Substitutions in a minibinder against a barstar domain protein

The starting design is a helical minibinder of 65 residues, modelled with its second and third helices and its C-terminal tail lying against a bacterial barstar (barnase inhibitor) domain-containing protein.

Target sequence: MDLPVLVIDGAEFSDFDGFAREFSKLLAGHTWSGNLDAFNDILRGGFGTPEGRWVLRWRHSERSRAALGYAATIDRLEGLLRTAHPSNRAAIRARIERARLSAGPTLFDELVEIINDNDVVLDLH

Starting design: NALERRLATRRGRREVRREVRRAGRRLQRRLRAAGLSPAATTRIVIEFLETTYRILRREFGFNQL

A model of the two together, with the target as the first chain:
């Protein structure tokens, strides 16, 4: 029996808010707003995704890699910084500075890492 | 407080994430048993997860992904 397949298409979005909207379409409730800790929980299955192992097929993933590059990474981190607890601000600033130097993981890299850390088969096309 | 102390360590943060996820699954099971549709259940549980992480981050120093 083949694993369930859910599809996200990189041709349908050009930034992280767009990714969140398209990923939410895969969820029964259409309500995920982009919180990555919640994303990690959703990927473990049962909160709108299949129980057990499943395939996330990411079409046009090269477009997503470009769209969710260092510029998008900085934008997201600057947003996090605005509401960050004081104890976390230095770490977030350090991540921003690395991203400004095109160093460290991009937002695309971080999404892929979260997906691969769960019981999800990531199929990049 | 005790929660802030737990969230100061990587082990404590992992434990709290696991606890939040387990609470979400318990909520899901109870809503489905009460007759809510899959769509309504998913909406409520995701809102619970996101609200919980927002509070942990903003008020208790949880270092988010």
């Amino acid at each position: 029996m083949d694993l369930p397949v859910l599809v996200i298409d990189g041709a349908e979005f050009s930034d992280f808010d767009g990714f969140a909207r398209e990923f939410s379409k895969l969820l029964a409730g259409h309500t995920w707003s982009g919180n990555l800790d919640a994303f990690n929980d959703i990927l473990r299955g049962g909160f709108g995704t299949p129980e057990g192992r499943w395939v996330l097929r990411w079409r046009h993933s090269e477009r997503s890699r470009a769209a969710l590059g260092y510029a998008a990474t900085i934008d997201r981190l600057e947003g996090l910084l605005r509401t960050a607890h004081p104890s976390n601000r230095a770490a977030i600033r350090a991540r921003i500075e690395r991203a400004r130097l095109s160093a460290g993981p991009t937002l695309f890299d971080e999404l892929v890492e979260i997906i691969n850390d769960n019981d999800v088969v990531l199929d990049l096309h | 407080n005790a929660l802030e102390r737990r969230l100061a360590t990587r082990r404590g943060r992992r434990e709290v994430r696991r606890e939040v996820r387990r609470a979400g699954r318990r909520l899901q099971r109870r809503l489905r048993a009460a007759g809510l549709s899959p769509a309504a259940t998913t909406r409520i549980v995701i809102e619970f997860l996101e609200t919980t992480y927002r509070i942990l981050r903003r008020e208790f120093g949880f270092n988010q992904l």

All structures and outcomes here come from computational prediction, and none is measured.

On the binder's second helix, Arg17, Arg21 and Arg25 form salt bridges with target Asp37, Asp41 and Glu51, respectively. On the third, Val45 and Leu49 rest against target Phe47, Ile46 meets a hydrophobic patch around target Trp32, Glu50 hydrogen bonds to target Ser33, and Tyr53 lies along the target helix bearing Asp37 and Asp41. The tail reaches target Arg76 and Asn88. Each variant is made from, and compared with, the best design so far, called the parent.

Phe62 to Leu in the binder is expected to raise affinity for the target. This tail residue keeps its backbone hydrogen bond to target Asn88 but stops leaning on target Asp37, which also loses a bond to the backbone of binder Leu65. These losses do not explain the gain. The variant becomes the parent.

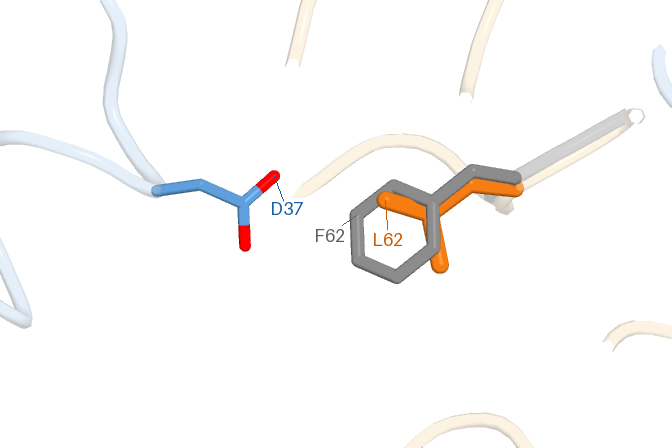
Phe62 to Leu beside target Asp37, with the old side chain in gray, the new one in orange and the target in blue. Here and below, any dashes link polar atoms that lie close in one sampled model; the discussion ignores those that don't recur across predictions.

Carrying Ile46 to Val and Arg57 to Ile, the modelled complex appears less stable than the parent's. Valine retains the contacts with target Trp32 and Ile42 and adds Thr31, while position 57, further along the third helix, only grazes the target before and after. Neither change shows an obvious cost, and the pair is dropped.

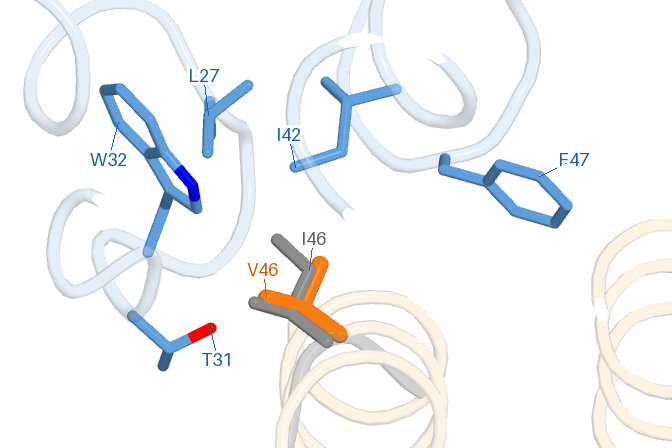
Ile46 to Val among target Leu27, Thr31, Trp32, Ile42 and Phe47.

Taken on its own, Ile46 to Arg is predicted to disfavor binding strongly. Arginine hydrogen bonds to target Thr31 and the backbone of Ala28, but gives up the packing against target Trp32. The new bonds probably cannot repay the cost of placing a long, charged side chain in a hydrophobic patch.

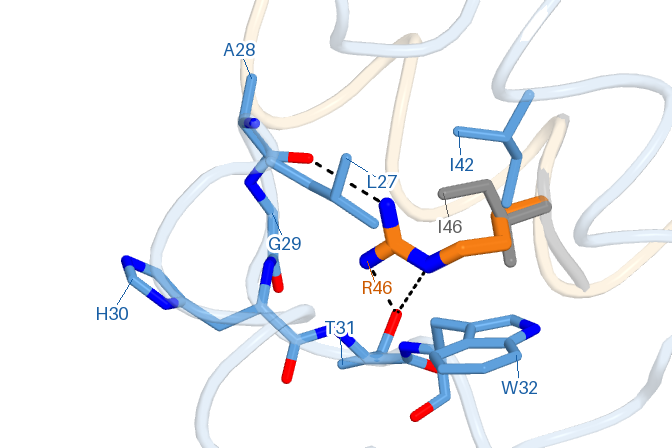
Ile46 to Arg with target Leu27 through Trp32 and Ile42.

Glu50 to Arg in the binder is expected to lower affinity sharply. In the parent, the glutamate hydrogen bonds to the side chain of target Ser33 and the backbone of Ser33 and Asn35. Arginine keeps only the side-chain bond. A carboxylate can accept hydrogen bonds from backbone NH groups, whereas arginine is a donor, which likely makes it a poor partner for this loop.

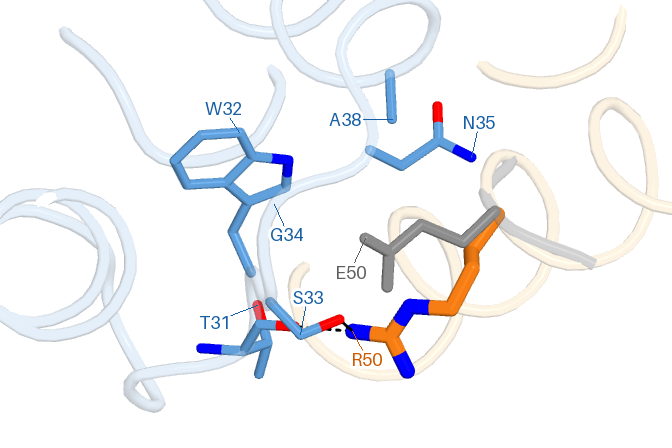
Glu50 to Arg beside target Thr31 through Asn35 and Ala38.

With Arg21 to Thr and Leu62 to Lys, the predicted complex appears much less stable than the parent's. Threonine hydrogen bonds to target Asp41 and removes a positive charge from beside target Arg44, but no longer packs against that arginine. In the tail, Lys62 loses the backbone bond to target Asn88, and its neighbors let go of target Leu80 and Leu36. Either site could be responsible.

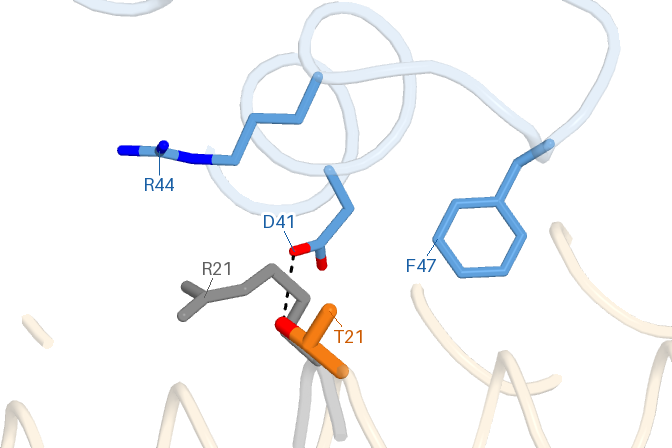
Arg21 to Thr with target Asp41, Arg44 and Phe47.

Taken together, Glu50 to Ser and Gly61 to Ser are predicted to disfavor binding strongly. In the tail, Ser61 keeps the backbone bond to target Asn88 and adds contact with His85. Ser50 makes none of the glutamate's hydrogen bonds to the target loop, presumably because it is too short. That is the likelier cause, though the pairing leaves it unproven.

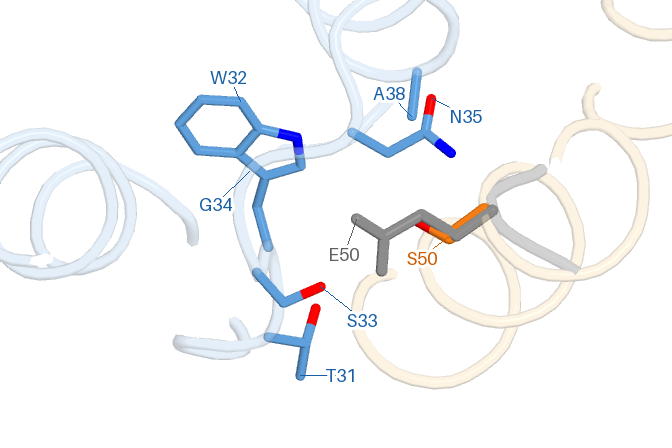
Glu50 to Ser beside target Thr31 through Asn35 and Ala38.

Tyr53 to Phe in the binder is expected to lower affinity. Removing the hydroxyl removes the hydrogen bond to target Asp41, and the ring, which lay against target Asp37, Ala38 and Asp41, now packs only against Asp37. The hydroxyl seems to help seat the ring on this acidic helix.

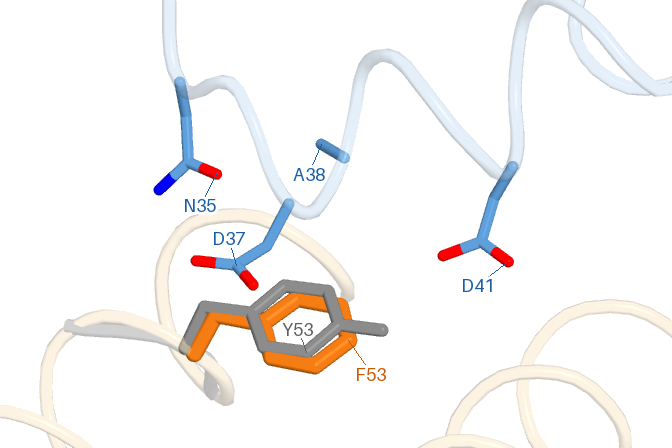
Tyr53 to Phe with target Asn35, Asp37, Ala38 and Asp41.

Carrying Ile46 to Val and Tyr53 to Phe, the computed complex appears less stable than the parent's. Valine preserves the contacts with target Trp32 and Ile42, while phenylalanine again lacks the bond to target Asp41. Since Tyr53 to Phe is unfavorable alone, it may be enough to account for this result.

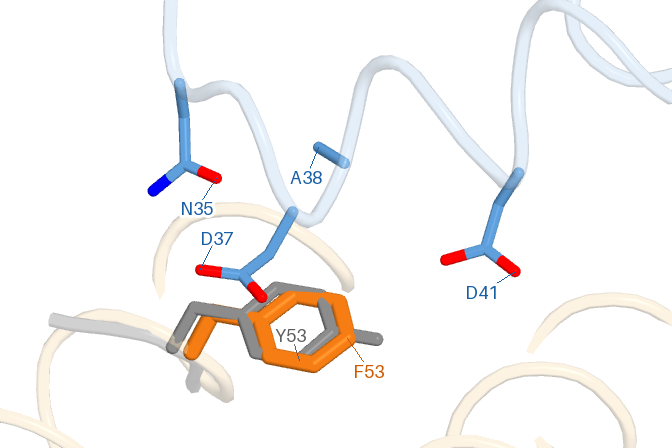
Tyr53 to Phe in the paired variant, with target Asn35, Asp37, Ala38 and Asp41.

As a pair, Ile46 to Val and Arg58 to Glu are predicted to favor binding. Val46 touches target Thr31 as well as Trp32 and Ile42. Near the end of the third helix, Glu58 keeps the arginine's contact with target Thr83 and adds a hydrogen bond to it. That bond is a plausible source of the gain, but neither substitution is tested alone. Both pass into the new parent.

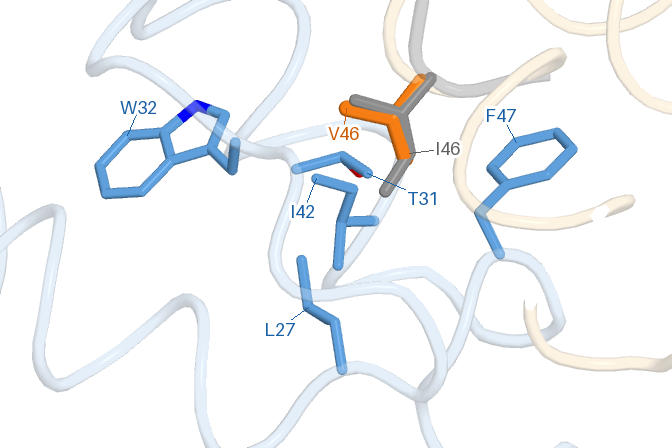
Ile46 to Val with target Leu27, Thr31, Trp32, Ile42 and Phe47.

Glu50 to Arg with Arg54 to Glu is expected to lower affinity. The swap preserves the third helix's net charge, yet Arg50 loses the hydrogen bonds to target Ser33, Gly34 and Asn35, and position 54 only brushes target Asn35 in either form. A carboxylate one helical turn away apparently cannot stand in for Glu50.

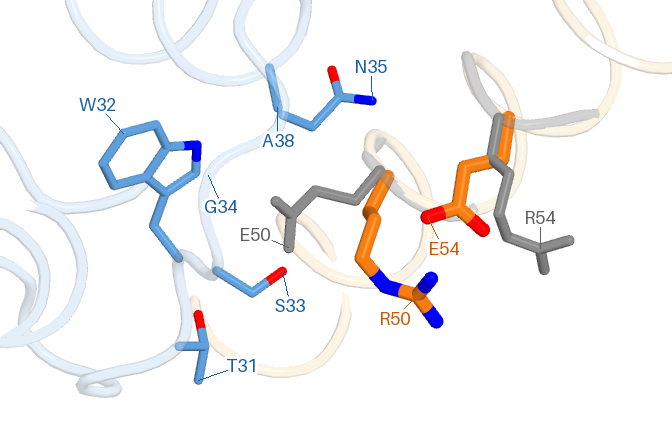
Glu50 to Arg and Arg54 to Glu beside target Thr31 through Asn35 and Ala38.

Carrying Pro38 to Ala, the modelled complex appears about as stable as the parent's. Either residue, at the start of the third helix, makes only glancing contact with target Ala28, so the interface has little to gain or lose. The parent keeps its proline.

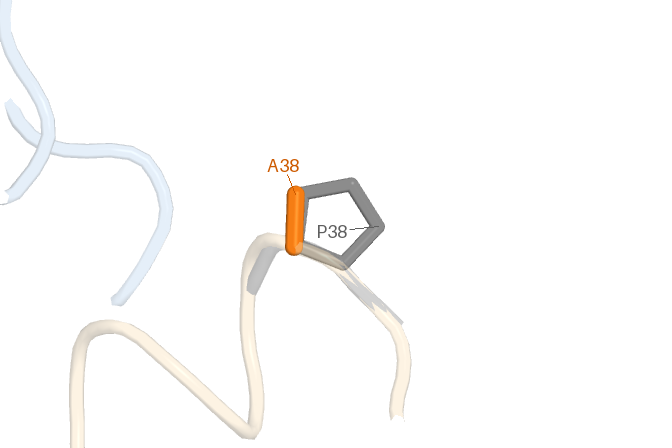
Pro38 to Ala, with no target residue near enough to be drawn.

Taken together, Asn1 to Ser and Arg57 to Gln are predicted to favor binding. Position 1 has no lasting contact with the target either way. The parent's Arg57 merely skims target Leu80, His85 and Asn88, whereas Gln57 hydrogen bonds to target Asn35 and Asp37. An amide can both donate and accept such bonds, making glutamine the likelier contributor, although it is not tested separately. This variant becomes the parent.

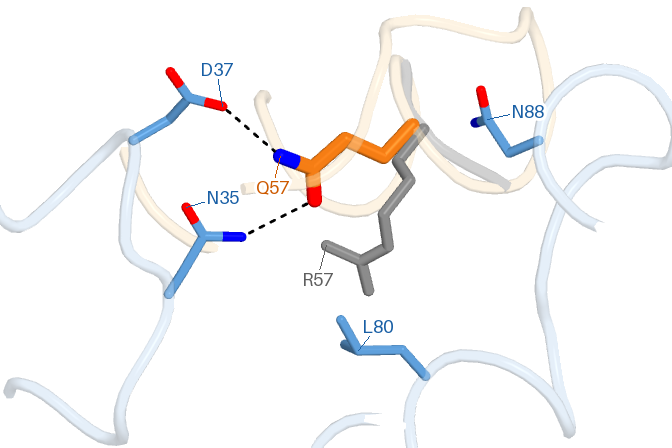
Arg57 to Gln with target Asn35, Asp37, Leu80 and Asn88.

Arg43 to His with Glu47 to Thr, both on the third helix, is expected to leave affinity essentially intact. Histidine loses the arginine's contact with target Thr31, and position 47 has no steady partner before or after. That contact of Arg43 thus seems dispensable. Neither substitution is kept.

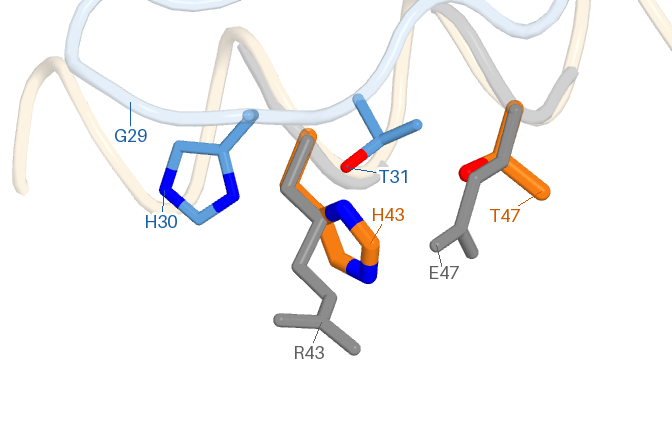
Arg43 to His and Glu47 to Thr near target Gly29, His30 and Thr31.

With Tyr53 to Lys and Leu62 to Tyr, the predicted complex appears far less stable than the parent's. Tyr62 keeps the backbone bond to target Asn88. Lys53 forms salt bridges with target Asp37 and Asp41 but loses the ring's packing against Ala38 and Asp41, and binder Gln57 loses its bond to target Asp37. Complementary charge may be a poor replacement for the ring's fit, though Tyr62 could share the blame.

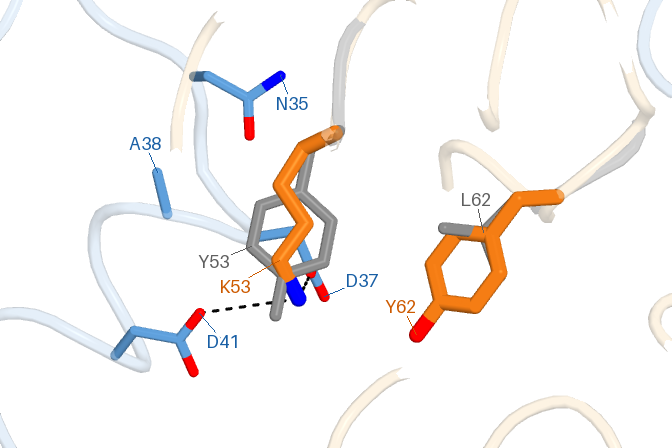
Tyr53 to Lys and Leu62 to Tyr with target Asn35, Asp37, Ala38 and Asp41.

In combination, Arg17 to Ile and Glu59 to Val are predicted to disfavor binding. Val59, on the third helix, gains a backbone hydrogen bond to target His85. The uncharged Ile17 cannot keep the salt bridge to target Asp37 and hardly reaches it, which is the more evident cost.

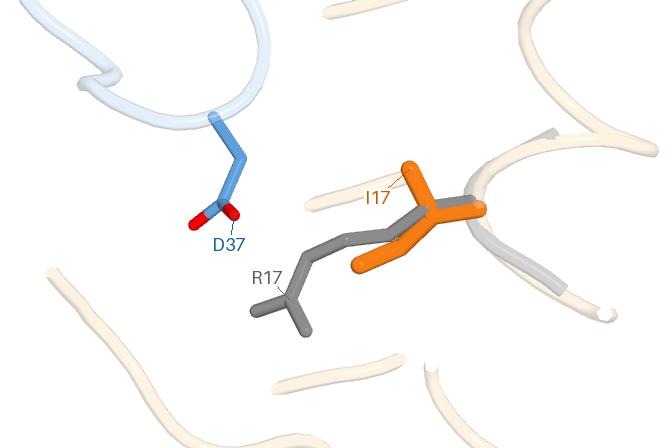
Arg17 to Ile beside target Asp37.

Ala2 to Glu with Gly24 to Ala is expected to leave affinity about where it is. Position 2, on the first helix, makes no steady contact. On the second helix, the new methyl group of Ala24 settles against target Phe47, while binder Leu49 gains contact with target Ala38 and Asp41. Extra contacts need not improve a design, and the parent stays.

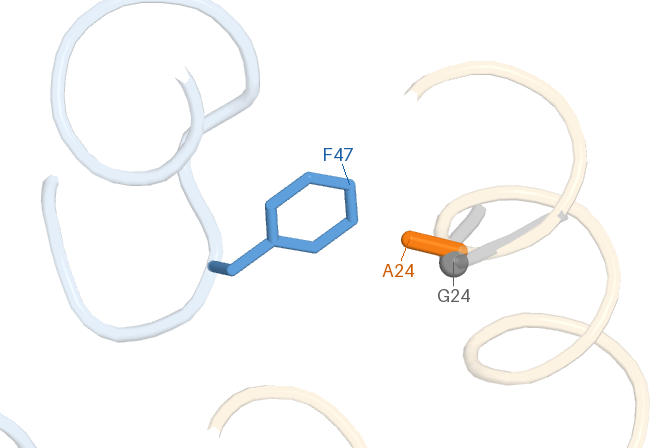
Gly24 to Ala beside target Phe47.

Carrying Pro38 to Tyr and Glu50 to Tyr, the computed complex appears much less stable than the parent's. Tyr38 gains packing and hydrogen bonds to the backbone of target Gly48 and Thr49. Tyr50 still lies against target Ser33 and Asn35 but makes none of the glutamate's hydrogen bonds, and binder Val46 loses contact with target Thr31 and Trp32. As in the other variants at position 50, the missing carboxylate is the probable cause.

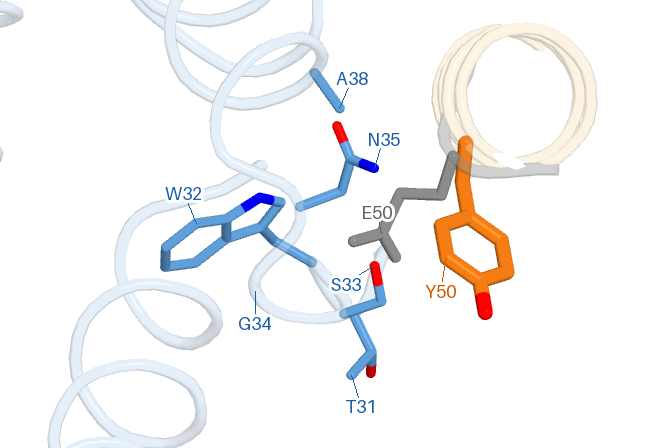
Glu50 to Tyr beside target Thr31 through Asn35 and Ala38.

Taken together, Arg17 to Lys and Tyr53 to Arg are predicted to disfavor binding strongly. Lys17 keeps the positive charge yet loses the salt bridge to target Asp37, perhaps for lack of reach. Arg53 pairs with target Asp41 but, like lysine at this position, packs only against target Asp37. Both changes suggest that shape matters alongside charge, though their effects cannot be separated.

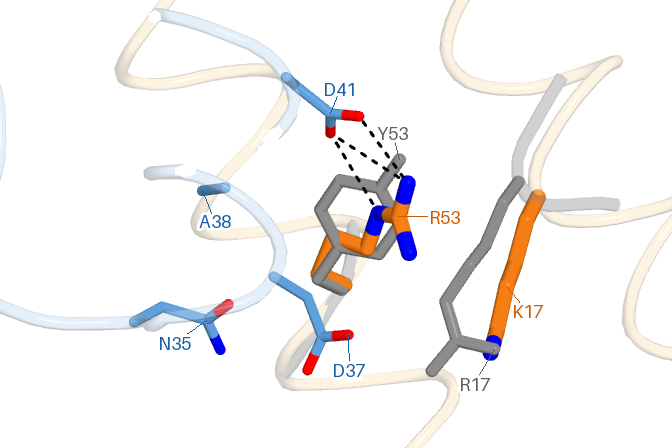
Tyr53 to Arg and Arg17 to Lys with target Asn35, Asp37, Ala38 and Asp41.

Leu62 to Ser in the binder is expected to lower affinity. The backbone bond to target Asn88 survives, and binder Gln57 adds another, so the contacts do not explain the decline. Leucine fares better than both phenylalanine and serine, possibly through an effect on the tail's conformation.

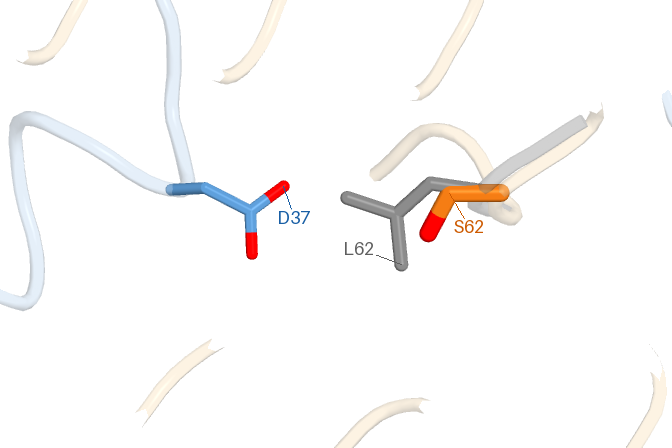
Leu62 to Ser near target Asp37.

The best design overall carries Asn1 to Ser, Ile46 to Val, Arg57 to Gln, Arg58 to Glu and Phe62 to Leu. It is predicted to bind far better than the starting design, and its interface is modelled with confidence.

Final design: SALERRLATRRGRREVRREVRRAGRRLQRRLRAAGLSPAATTRIVVEFLETTYRILQEEFGLNQL

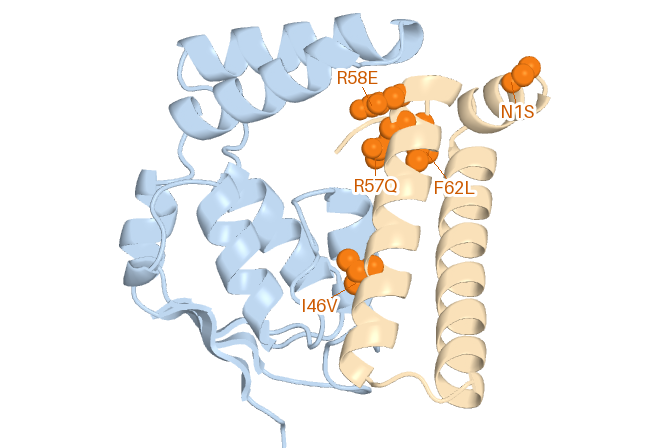
The whole final complex, with the target in pale blue, the binder in pale orange and the side chains that differ from the start as orange spheres.

Against this target, the predictions most clearly favor a glutamate at binder position 50, bonding to the backbone of target Ser33 through Asn35, and a tyrosine at 53, with its ring on the acidic helix and its hydroxyl at target Asp41. They favor a branched hydrophobic residue, valine or isoleucine, at 46 against target Trp32 and Ile42, and leucine at 62 in the tail. With less certainty, since the evidence comes from paired substitutions, they favor arginines at 17 and 21 facing target Asp37 and Asp41, glutamine at 57 for target Asn35 and Asp37, and glutamate at 58 for target Thr83. Binder Arg25, Gln28, Val45 and Leu49 surround target Phe47, but their preferences are untested. The predictions argue against putting arginine into the hydrophobic patch, trading the ring of Tyr53 for a positive charge, and giving up the carboxylate of Glu50, even in exchange for new contacts elsewhere.